The target was a 2Fe-2S iron-sulfur cluster-binding protein from Planktothrix, possibly a single domain of it: MDLTSSDSEINSQNNTPEIPVKTATIVFAKSGKTITCTENELILDVAEREGIPIPSSCRSGNCGTCQQKLIEGQIQYNNNPDAAKDLEPGMILTCSAQAINTVVIDA

The starting design was an antibody Fv: VH: EVQLVESGGGLVQPGGSLRLSCSASGFDLSGYEMHWVRQVPGKGLVWISFTHPGGSGTAYADSVRGRFIISRDNAKNTLYLEMNNLRGEDTAVYYCARFRLIRLDWGQGTLVTVSS VL: DIQLTQSPDSLAVSLGERATINCKSSQSLTFIYSDNNFLNWYQQRPGQPPRLLIHWGSKRASGVPDRFSGSGFGTDFTLTITSLQAEDVAIYYCQQALSDRFTFGQGTKLEIK

A model of the two together, with the target as the first chain:
């Protein structure tokens, strides 16, 4: 679980659980599916459980087999793969990428 | 600068063994899928093995399965190919290759000659 | 495994002219939801390791002259060399990267006529 530094104890009885992870939305534009997930989930893992085919191989990010076009929104990388610095503009490594808020993937 | 330098090739008799090394520099081997590809002199390129990052996933071409063992030592930034029960058809230049962004970066190759 | 067949096996082309090399795959290298073509082209000069020319079916690698171009979709891919120069004498290989059990075309030898 990833919480910001500003946890509130004043609401300990009725606050949102201190373990909640922010939700995210992934729109898989070619598959026509919109999936609600958490911001700590990898986009590739979400796609696989939802039956959306994305190629994969090493799953470390660096081989690039999992690349997809990000149409809209922002991502962050859980492992900061070295290969990310050399991606063509608009491409993301779904095996290491986590969605922030809402993203649209050309998949 | 990314470099892959193969070594350990040479002349060996049929049934013998060799271990090839591929010394990597300019990148951390541990993060990359690594491959061996060979080329019989005057012939085409033939893939023979890969190992995934972390070393848990491996695969071999049918022609070498059971005789060759790919491994890595990430602390030494080195990829290995242990070749056992060598045959004449294993005579080739052996290339180490890094798989990055769906393309291969190649070493210079090392020649293995299997003959009596 | 994915089979790649190149044509022709060899060709001779006059300096300054156009060379065309084809690669046919036993299955699509274009993944339906990515529009990415998992097909690379390599140049190999005598005594040298392969050199990447084209990746993703059509993208020139850094330092590759723009007289080299790749095209294709699905199972059919083409490497085109315009304004052929003496240093382009080499063997050219296509390679699929959809499966990491890589396969290569048998190679096409390009010579000056």
């Amino acid at each position: 679980m990833d919480l910001t530094s500003s946890d509130s104890e004043i609401n300990s009885q009725n606050n949102t659980p201190e373990i909640p992870v922010k939700t995210a939305t992934i729109v898989f534009a070619k598959s026509g599916k919109t999936i609600t997930c958490t911001e700590n989930e990898l986009i590739l893992d979400v796609a696989e459980r939802e039956g959306i085919p994305i190629p994969s191989s090493c799953r470390s990010g660096n081989c690039g087999t999992c690349q997809q076009k990000l149409i809209e929104g922002q991502i962050q990388y859980n492992n900061n793969p070295d290969a990310a610095k050399d991606l063509e503009p608009g491409m993301i490594l779904t095996c290491s990428a986590q969605a922030i808020n809402t993203v649209v993937i050309d998949a | 600068e990314v470099q892959l330098v193969e070594s350990g090739g040479g002349l060996v008799q049929p049934g013998g063994s060799l271990r090839l090394s591929c010394s990597a520099s300019g990148f951390d081997l541990s993060g990359y899928e690594m491959h061996w590809v060979r080329q019989v002199p005057g012939k085409g390129l033939v893939w023979i093995s890969f190992t995934h990052p972390g070393g848990s996933g491996t695969a071999y071409a049918d022609s070498v399965r059971g005789r060759f063992i790919i491994s890595r030592d990430n602390a030494k930034n080195t990829l290995y190919l242990e070749m056992n029960n060598l045959r004449g058809e294993d005579t080739a230049v052996y290339y180490c290759a890094r798989f990055r962004l769906i393309r291969l970066d190649w070493g210079q190759g090392t020649l293995v000659t299997v003959s009596s | 495994d994915i089979q790649l067949t190149q044509s022709p096996d060899s060709l001779a082309v006059s300096l300054g002219e156009r060379a065309t090399i084809n690669c046919k795959s036993s299955q699509s290298l274009t993944f339906i939801y990515s529009d990415n073509n998992f097909l690379n082209w390599y140049q190999q000069r005598p005594g040298q390791p392969p050199r990447l020319l084209i990746h993703w079916g059509s993208k020139r690698a850094s330092g590759v002259p723009d007289r080299f171009s790749g095209s294709g979709f699905g199972t059919d891919f083409t490497l085109t060399i315009t304004s052929l120069q003496a240093e382009d004498v080499a063997i050219y290989y296509c390679q699929q990267a959809l499966s990491d059990r890589f396969t290569f075309g048998q190679g096409t030898k390009l010579e000056i006529k």

Binder residues carry HC (heavy chain) or LC (light chain), and unprefixed residues are the target's; numbering is sequential along each chain. All structures and binding effects here are model predictions, and experiments might show otherwise.

CDR-H3 lay along the target's N62–T65 loop, held by backbone hydrogen bonds from HC L101 and HC I102, while HC R100 formed salt bridges with D82 and D86 in a helix. CDR-H1 and CDR-H2 met the S57–N62 stretch. In CDR-L1, the aromatic residues LC F31, LC Y33 and LC F38 covered a largely nonpolar patch around P53 and P55.

## Trial 1

Predicted affinity after HC R100Y and HC I102L, both in CDR-H3: about unchanged. The tyrosine traded the arginine's salt bridges for hydrogen bonds to D86 and the D82 backbone and rested against N62, which may have compensated. The leucine reproduced the isoleucine's contacts. The start remained the running best.

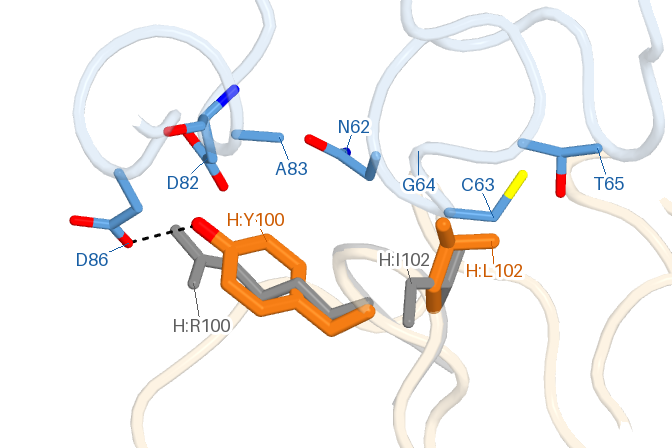
HC R100Y and HC I102L near target N62–T65, D82 and D86, with old side chains gray, new ones orange and target residues blue. Only one of the repeated predictions is pictured each time, with dashes for its possible hydrogen bonds; the text goes by what most predictions agree on, which may be fewer bonds.

## Trial 2

Variant HC L101F with LC N36K, modelled against the target: a large loss in affinity. The phenylalanine kept the backbone bonds to N62 and C63 but met L87 instead of A83, and HC R100 stopped lying against A83 and D86. In CDR-L1, the lysine lost a faint contact with M91. Neither change was kept.

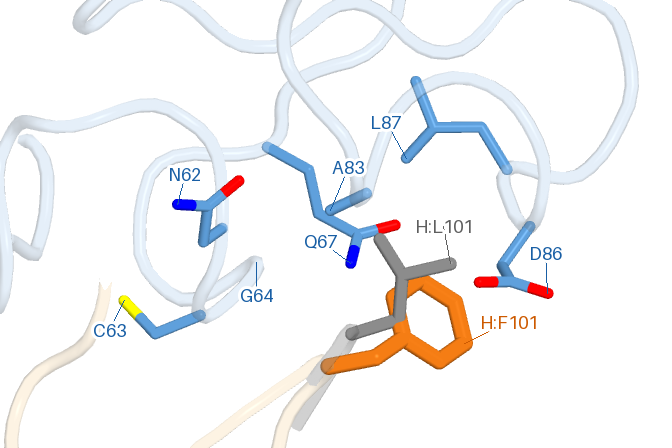
HC L101F with target N62, C63, A83, D86 and L87.

## Trial 3

HC P53I, HC R100K and LC N36T: a much worse predicted binder, not carried forward. Replacing the CDR-H2 proline removed packing against C58 and loosened it at S60. The lysine paired with D86 but not D82, and sat near the like-charged K85. The threonine made no lasting contact. The blame could not be divided among them.

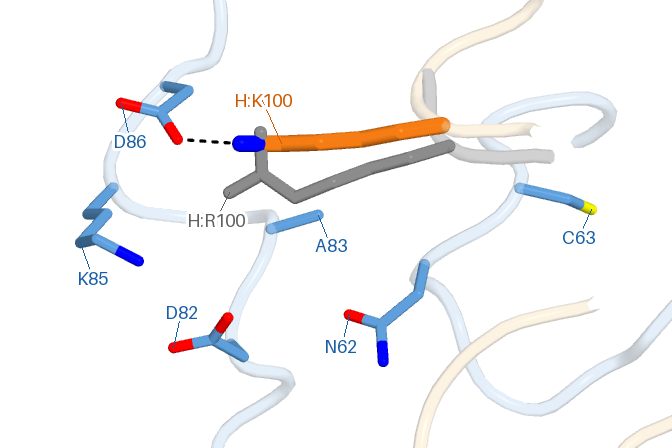
HC R100K with target D82, A83, K85 and D86.

## Trial 4

Checked LC F31L and LC Y33L in silico; the pair looked like a downgrade and was dropped. LC L31 kept P55 but lost P53 and I54. LC L33 lost P53 and A107, staying beside K30 with a new backbone hydrogen bond. Leucines probably could not span this patch as the broader rings had.

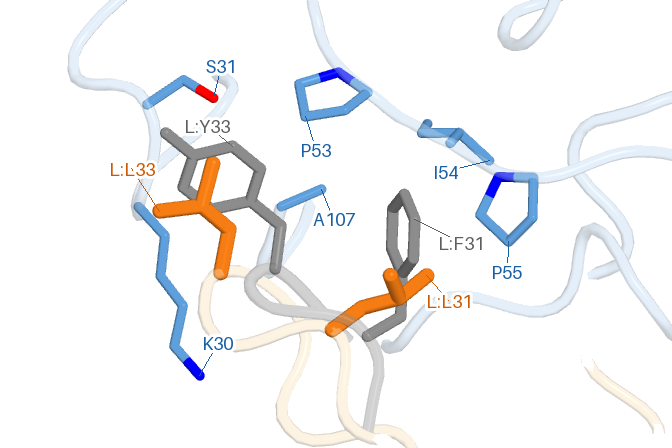
LC F31L and LC Y33L with target K30, P53, I54, P55 and A107.

## Trial 5

Predicted affinity after LC D35G and LC F38Q: sharply reduced, so the running best stood. LC F38 had lain against P55 and T65, whereas LC D35 had only grazed K30. The variant could not be placed reliably, leaving no new contacts to read. Losing the ring or making CDR-L1 more flexible could each have contributed.

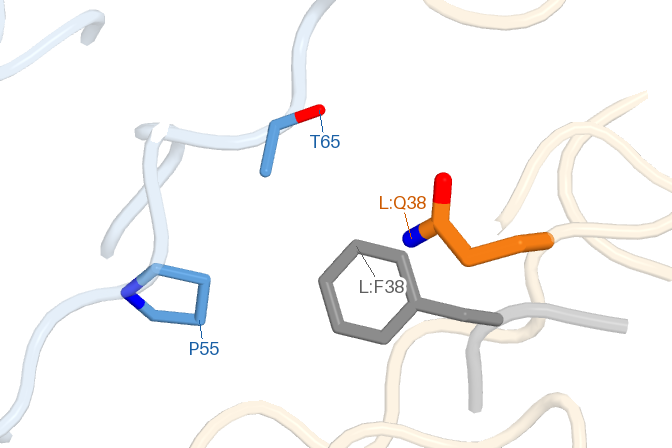
LC F38Q with target P55 and T65.

## Trial 6

Variant HC F99W with LC S34D, modelled against the target: no real change in affinity. In CDR-H3, tryptophan contacted C63 as phenylalanine had, suggesting room for a larger ring but little use for it. Neither serine nor aspartate at LC 34 engaged the target steadily. The pair was not adopted.

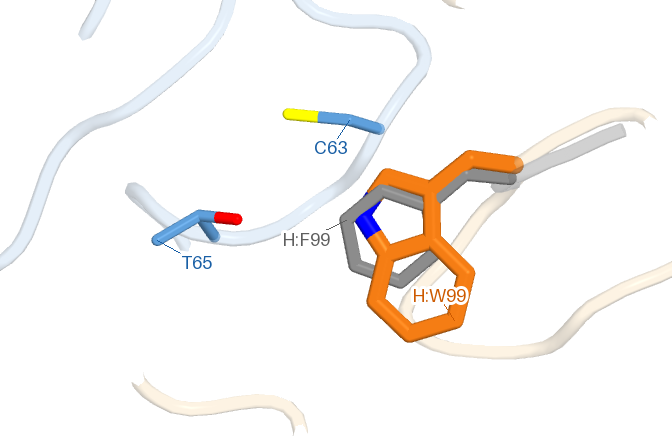
HC F99W with target C63 and T65.

## Trial 7

HC I102T: a better predicted binder, and the new running best. Threonine preserved the backbone bond to C63 and the contact with G64 but gave up T65, while LC N36 gained a hydrogen bond to the Q67 backbone. A smaller, more polar side chain may have suited this loop better than isoleucine, letting CDR-L1 settle against the target.

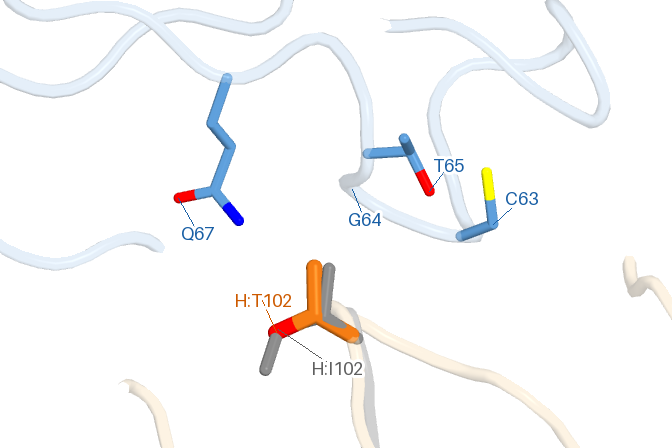
HC I102T with target C63, G64, T65 and Q67.

## Trial 8

Checked LC N36Q in silico; it looked like a wash. The longer amide kept the bond to the Q67 backbone and added one to Q68. Such a bond may do little more than replace bonds to water. The running best kept its asparagine.

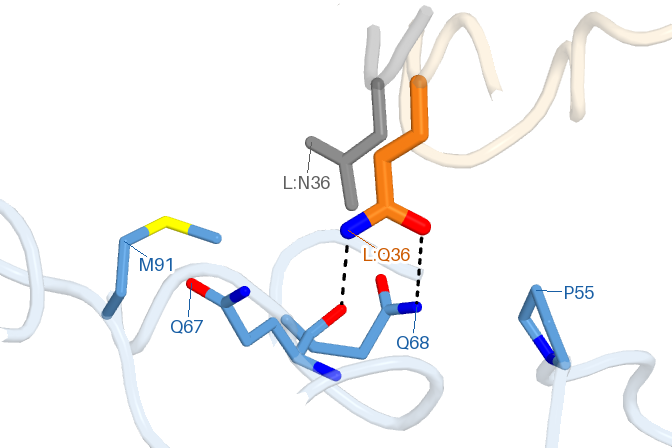
LC N36Q with target Q67, Q68 and M91.

## Trial 9

Predicted affinity after HC L101F alone: greatly reduced, and the change was rejected. As in trial 2, the backbone bonds survived, the ring met L87 rather than A83, and HC R100 lost its packing against A83 and D86. HC H52 also left C58. The ring was probably too bulky for the space between loop and helix, which would suffice to explain the earlier loss too.

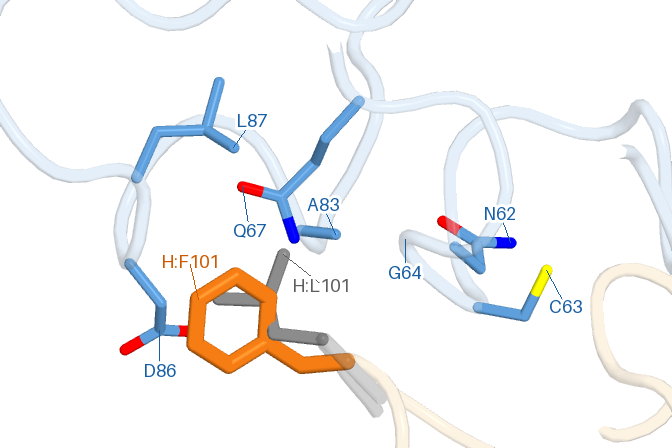
HC L101F with target N62, C63, A83, D86 and L87.

## Trial 10

Variant HC G31L with HC Y32S, both in CDR-H1, modelled against the target: a large loss in affinity. The leucine retained the backbone bond to N62. The serine lost the tyrosine's contact with N62 and hydrogen bond to D82, making it the likelier cause, though it was not isolated. Both were discarded.

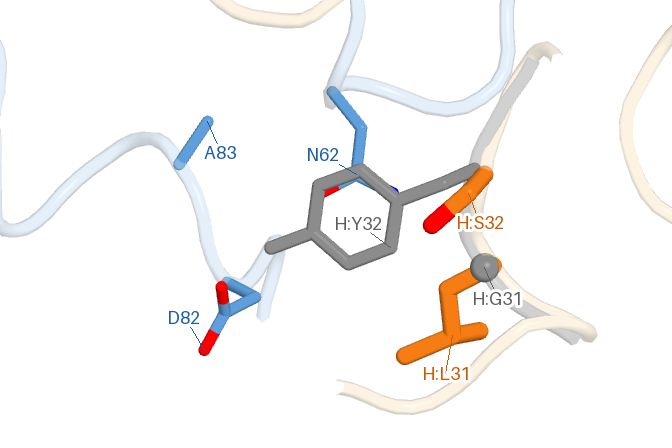
HC G31L and HC Y32S with target N62, D82 and A83.

## Trial 11

HC G31K, HC E33T and LC N36Q: a better predicted binder, which became the running best. The lysine kept the backbone bond to N62 and formed a salt bridge with D82, as HC R100 and HC Y32 lost their bonds to that residue. The threonine gave up the glutamate's hydrogen bond to S57 and only brushed C58. The glutamine again reached Q68. Since that change had been neutral alone, a more positive CDR-H1 near the acidic helix was a plausible explanation, though neither HC change was tested separately.

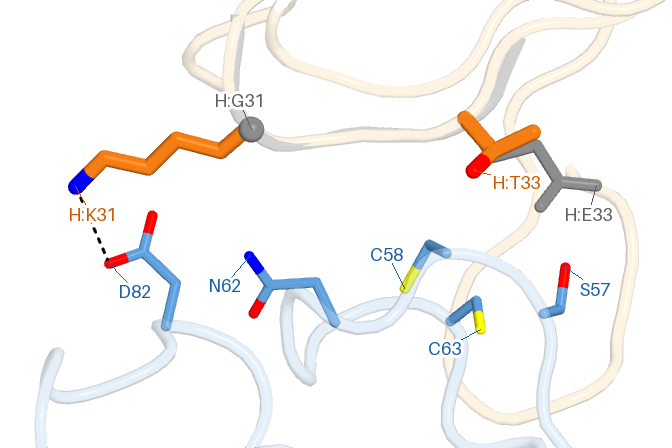
HC G31K and HC E33T with target S57, C58, N62 and D82.

## Trial 12

Checked HC H52L and HC F99R in silico; they looked like a major downgrade and were dropped. The histidine had rested against C58 and the phenylalanine against C63. No dependable binding arrangement emerged for the variant. Burying a charge beside these cysteines may have been costly, but so may losing the histidine.

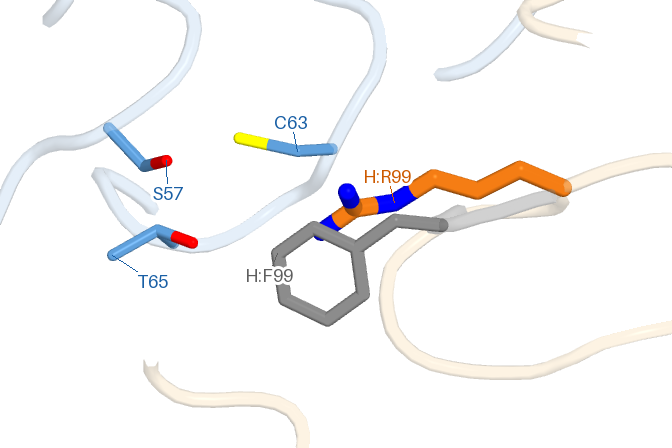
HC F99R with target S57, C63 and T65.

## Trial 13

Predicted affinity after HC F99V: essentially unchanged. Valine still reached C63; HC H52 gained contact with S57, and LC W56 lost contact with Q67. Together with the tryptophan result, this suggested that HC 99 accepted nonpolar side chains of quite different sizes. The phenylalanine stayed.

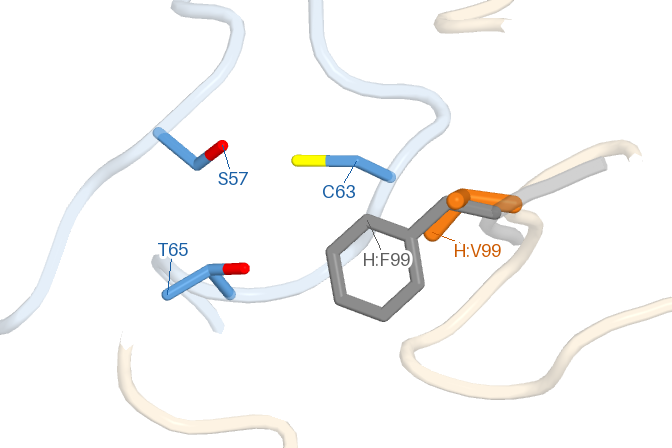
HC F99V with target S57, C63 and T65.

## Trial 14

Variant LC S34N with LC A97I, modelled against the target: a gain in affinity. Where serine had only skimmed Q68 and D106, asparagine hydrogen-bonded to Q68 and the D106 backbone, as its longer reach and amide group allow. The CDR-L3 isoleucine lightly touched T65, where alanine had made no lasting contact, and LC Y33 picked up I52. The contacts pointed toward the asparagine without isolating it. Both changes entered the running best.

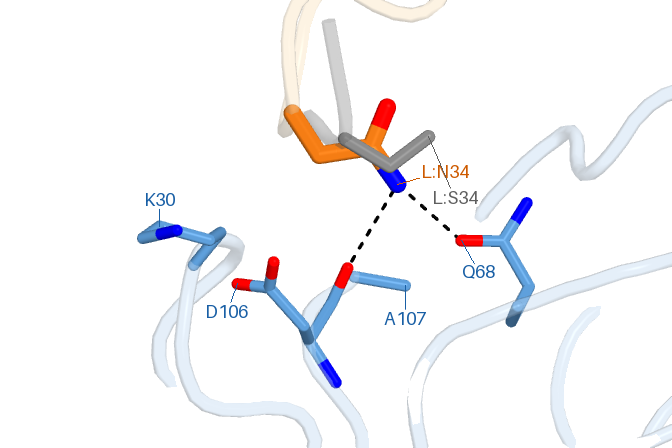
LC S34N with target K30, Q68, D106 and A107.

## Trial 15

HC K31F, HC L101F and HC T102G: a much worse predicted binder, set aside. Backbone bonds held at all the changed positions, but glycine lost G64, and HC F101 lost A83. HC R100 again lost its packing against the helix, despite regaining the D82 salt bridge. This echoed trial 9, though the other changes may have added to the loss.

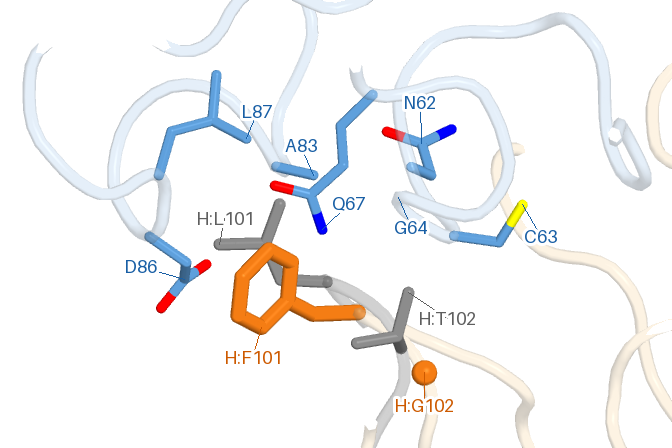
HC L101F and HC T102G with target C63, G64, A83, D86 and L87.

## Trial 16

Checked HC P53T, HC L101I and LC F31R in silico; the set looked like a steep downgrade. The threonine lost a marginal contact with C58, and the isoleucine fell short of L87. The arginine kept P55 but lost P53, I54 and A107, consistent with a charge fitting poorly on a nonpolar patch. LC N34 also lost its bond to D106. None was kept.

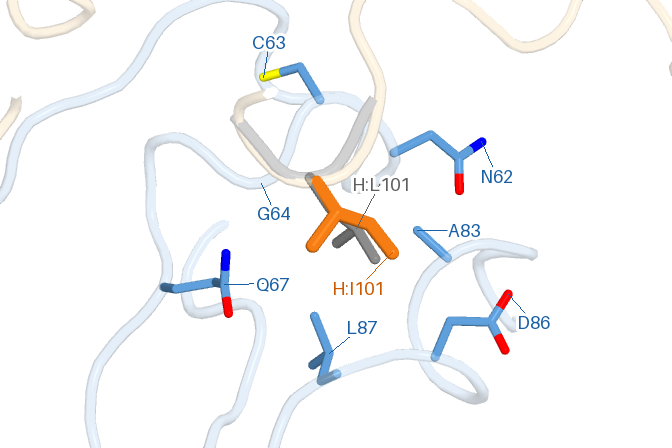
HC L101I with target N62, C63, A83, D86 and L87.

## Trial 17

Predicted affinity after HC F99L, HC T102E and LC F31Y: reduced, leaving the running best in place. Leucine still met C63, glutamate added hydrogen bonds to T65, and tyrosine bonded to the P53 backbone while exchanging A107 for Q68. LC Y33 lost I52, and LC K59 lost E88. The contacts did not clearly explain the result; stripping water from the glutamate was one possible cost.

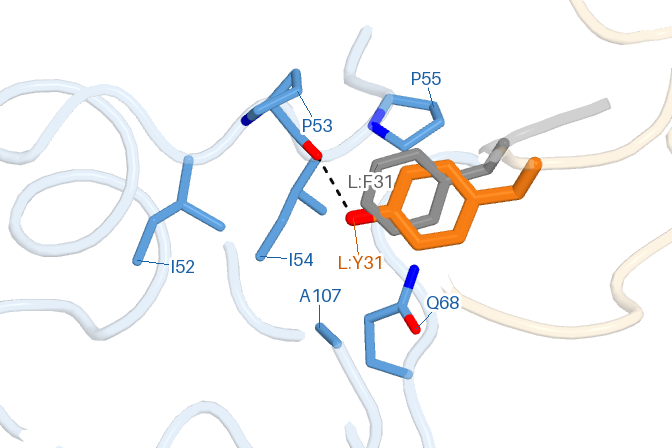
LC F31Y with target I52, P53, I54, P55, Q68 and A107.

## Final design and target preferences

The overall best came from trial 14: VH: EVQLVESGGGLVQPGGSLRLSCSASGFDLSKYTMHWVRQVPGKGLVWISFTHPGGSGTAYADSVRGRFIISRDNAKNTLYLEMNNLRGEDTAVYYCARFRLTRLDWGQGTLVTVSS VL: DIQLTQSPDSLAVSLGERATINCKSSQSLTFIYNDQNFLNWYQQRPGQPPRLLIHWGSKRASGVPDRFSGSGFGTDFTLTITSLQAEDVAIYYCQQILSDRFTFGQGTKLEIK

It carried HC G31K, HC E33T, HC I102T, LC S34N, LC N36Q and LC A97I. It was predicted to bind far better than the start, with a confidently modelled interface.

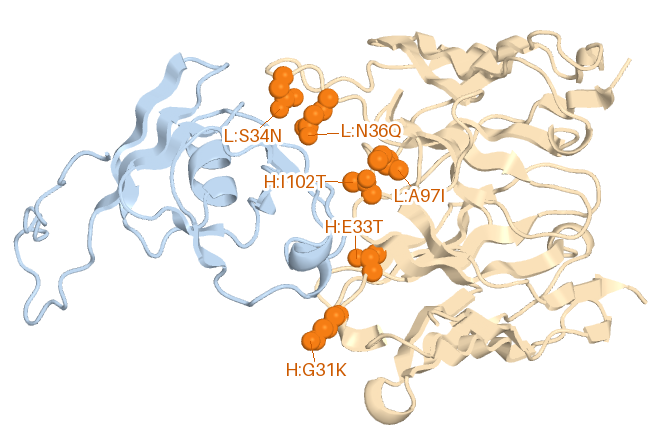
The final complex, with the target pale blue, the binder pale orange and side chains that differ from the start as orange spheres.

The predictions favored a CDR-H3 whose backbone paired with N62 and C63, with leucine at HC 101 against A83, D86 and L87, and a small polar threonine at HC 102. HC 99 tolerated varied nonpolar side chains, and HC R100 bridged to D86, though tyrosine there was tolerated in a paired change. HC Y32 and HC H52 flanked this core against N62 and C58. Lysine at HC 31 and threonine at HC 33 were favored as part of a set, although the lysine's D82 salt bridge was absent from the final model.

On the light chain, the predictions favored aromatic rings at LC 31, LC 33 and LC 38 over the P53–P55 patch, with amides at LC 34 and LC 36 reaching Q67, Q68 and D106. They argued most clearly against phenylalanine at HC 101. On the weaker evidence of combined changes, they also disfavored removing the contacting rings of CDR-L1 or CDR-H1, replacing HC P53, and placing charges at HC 99, HC 102 or LC 31.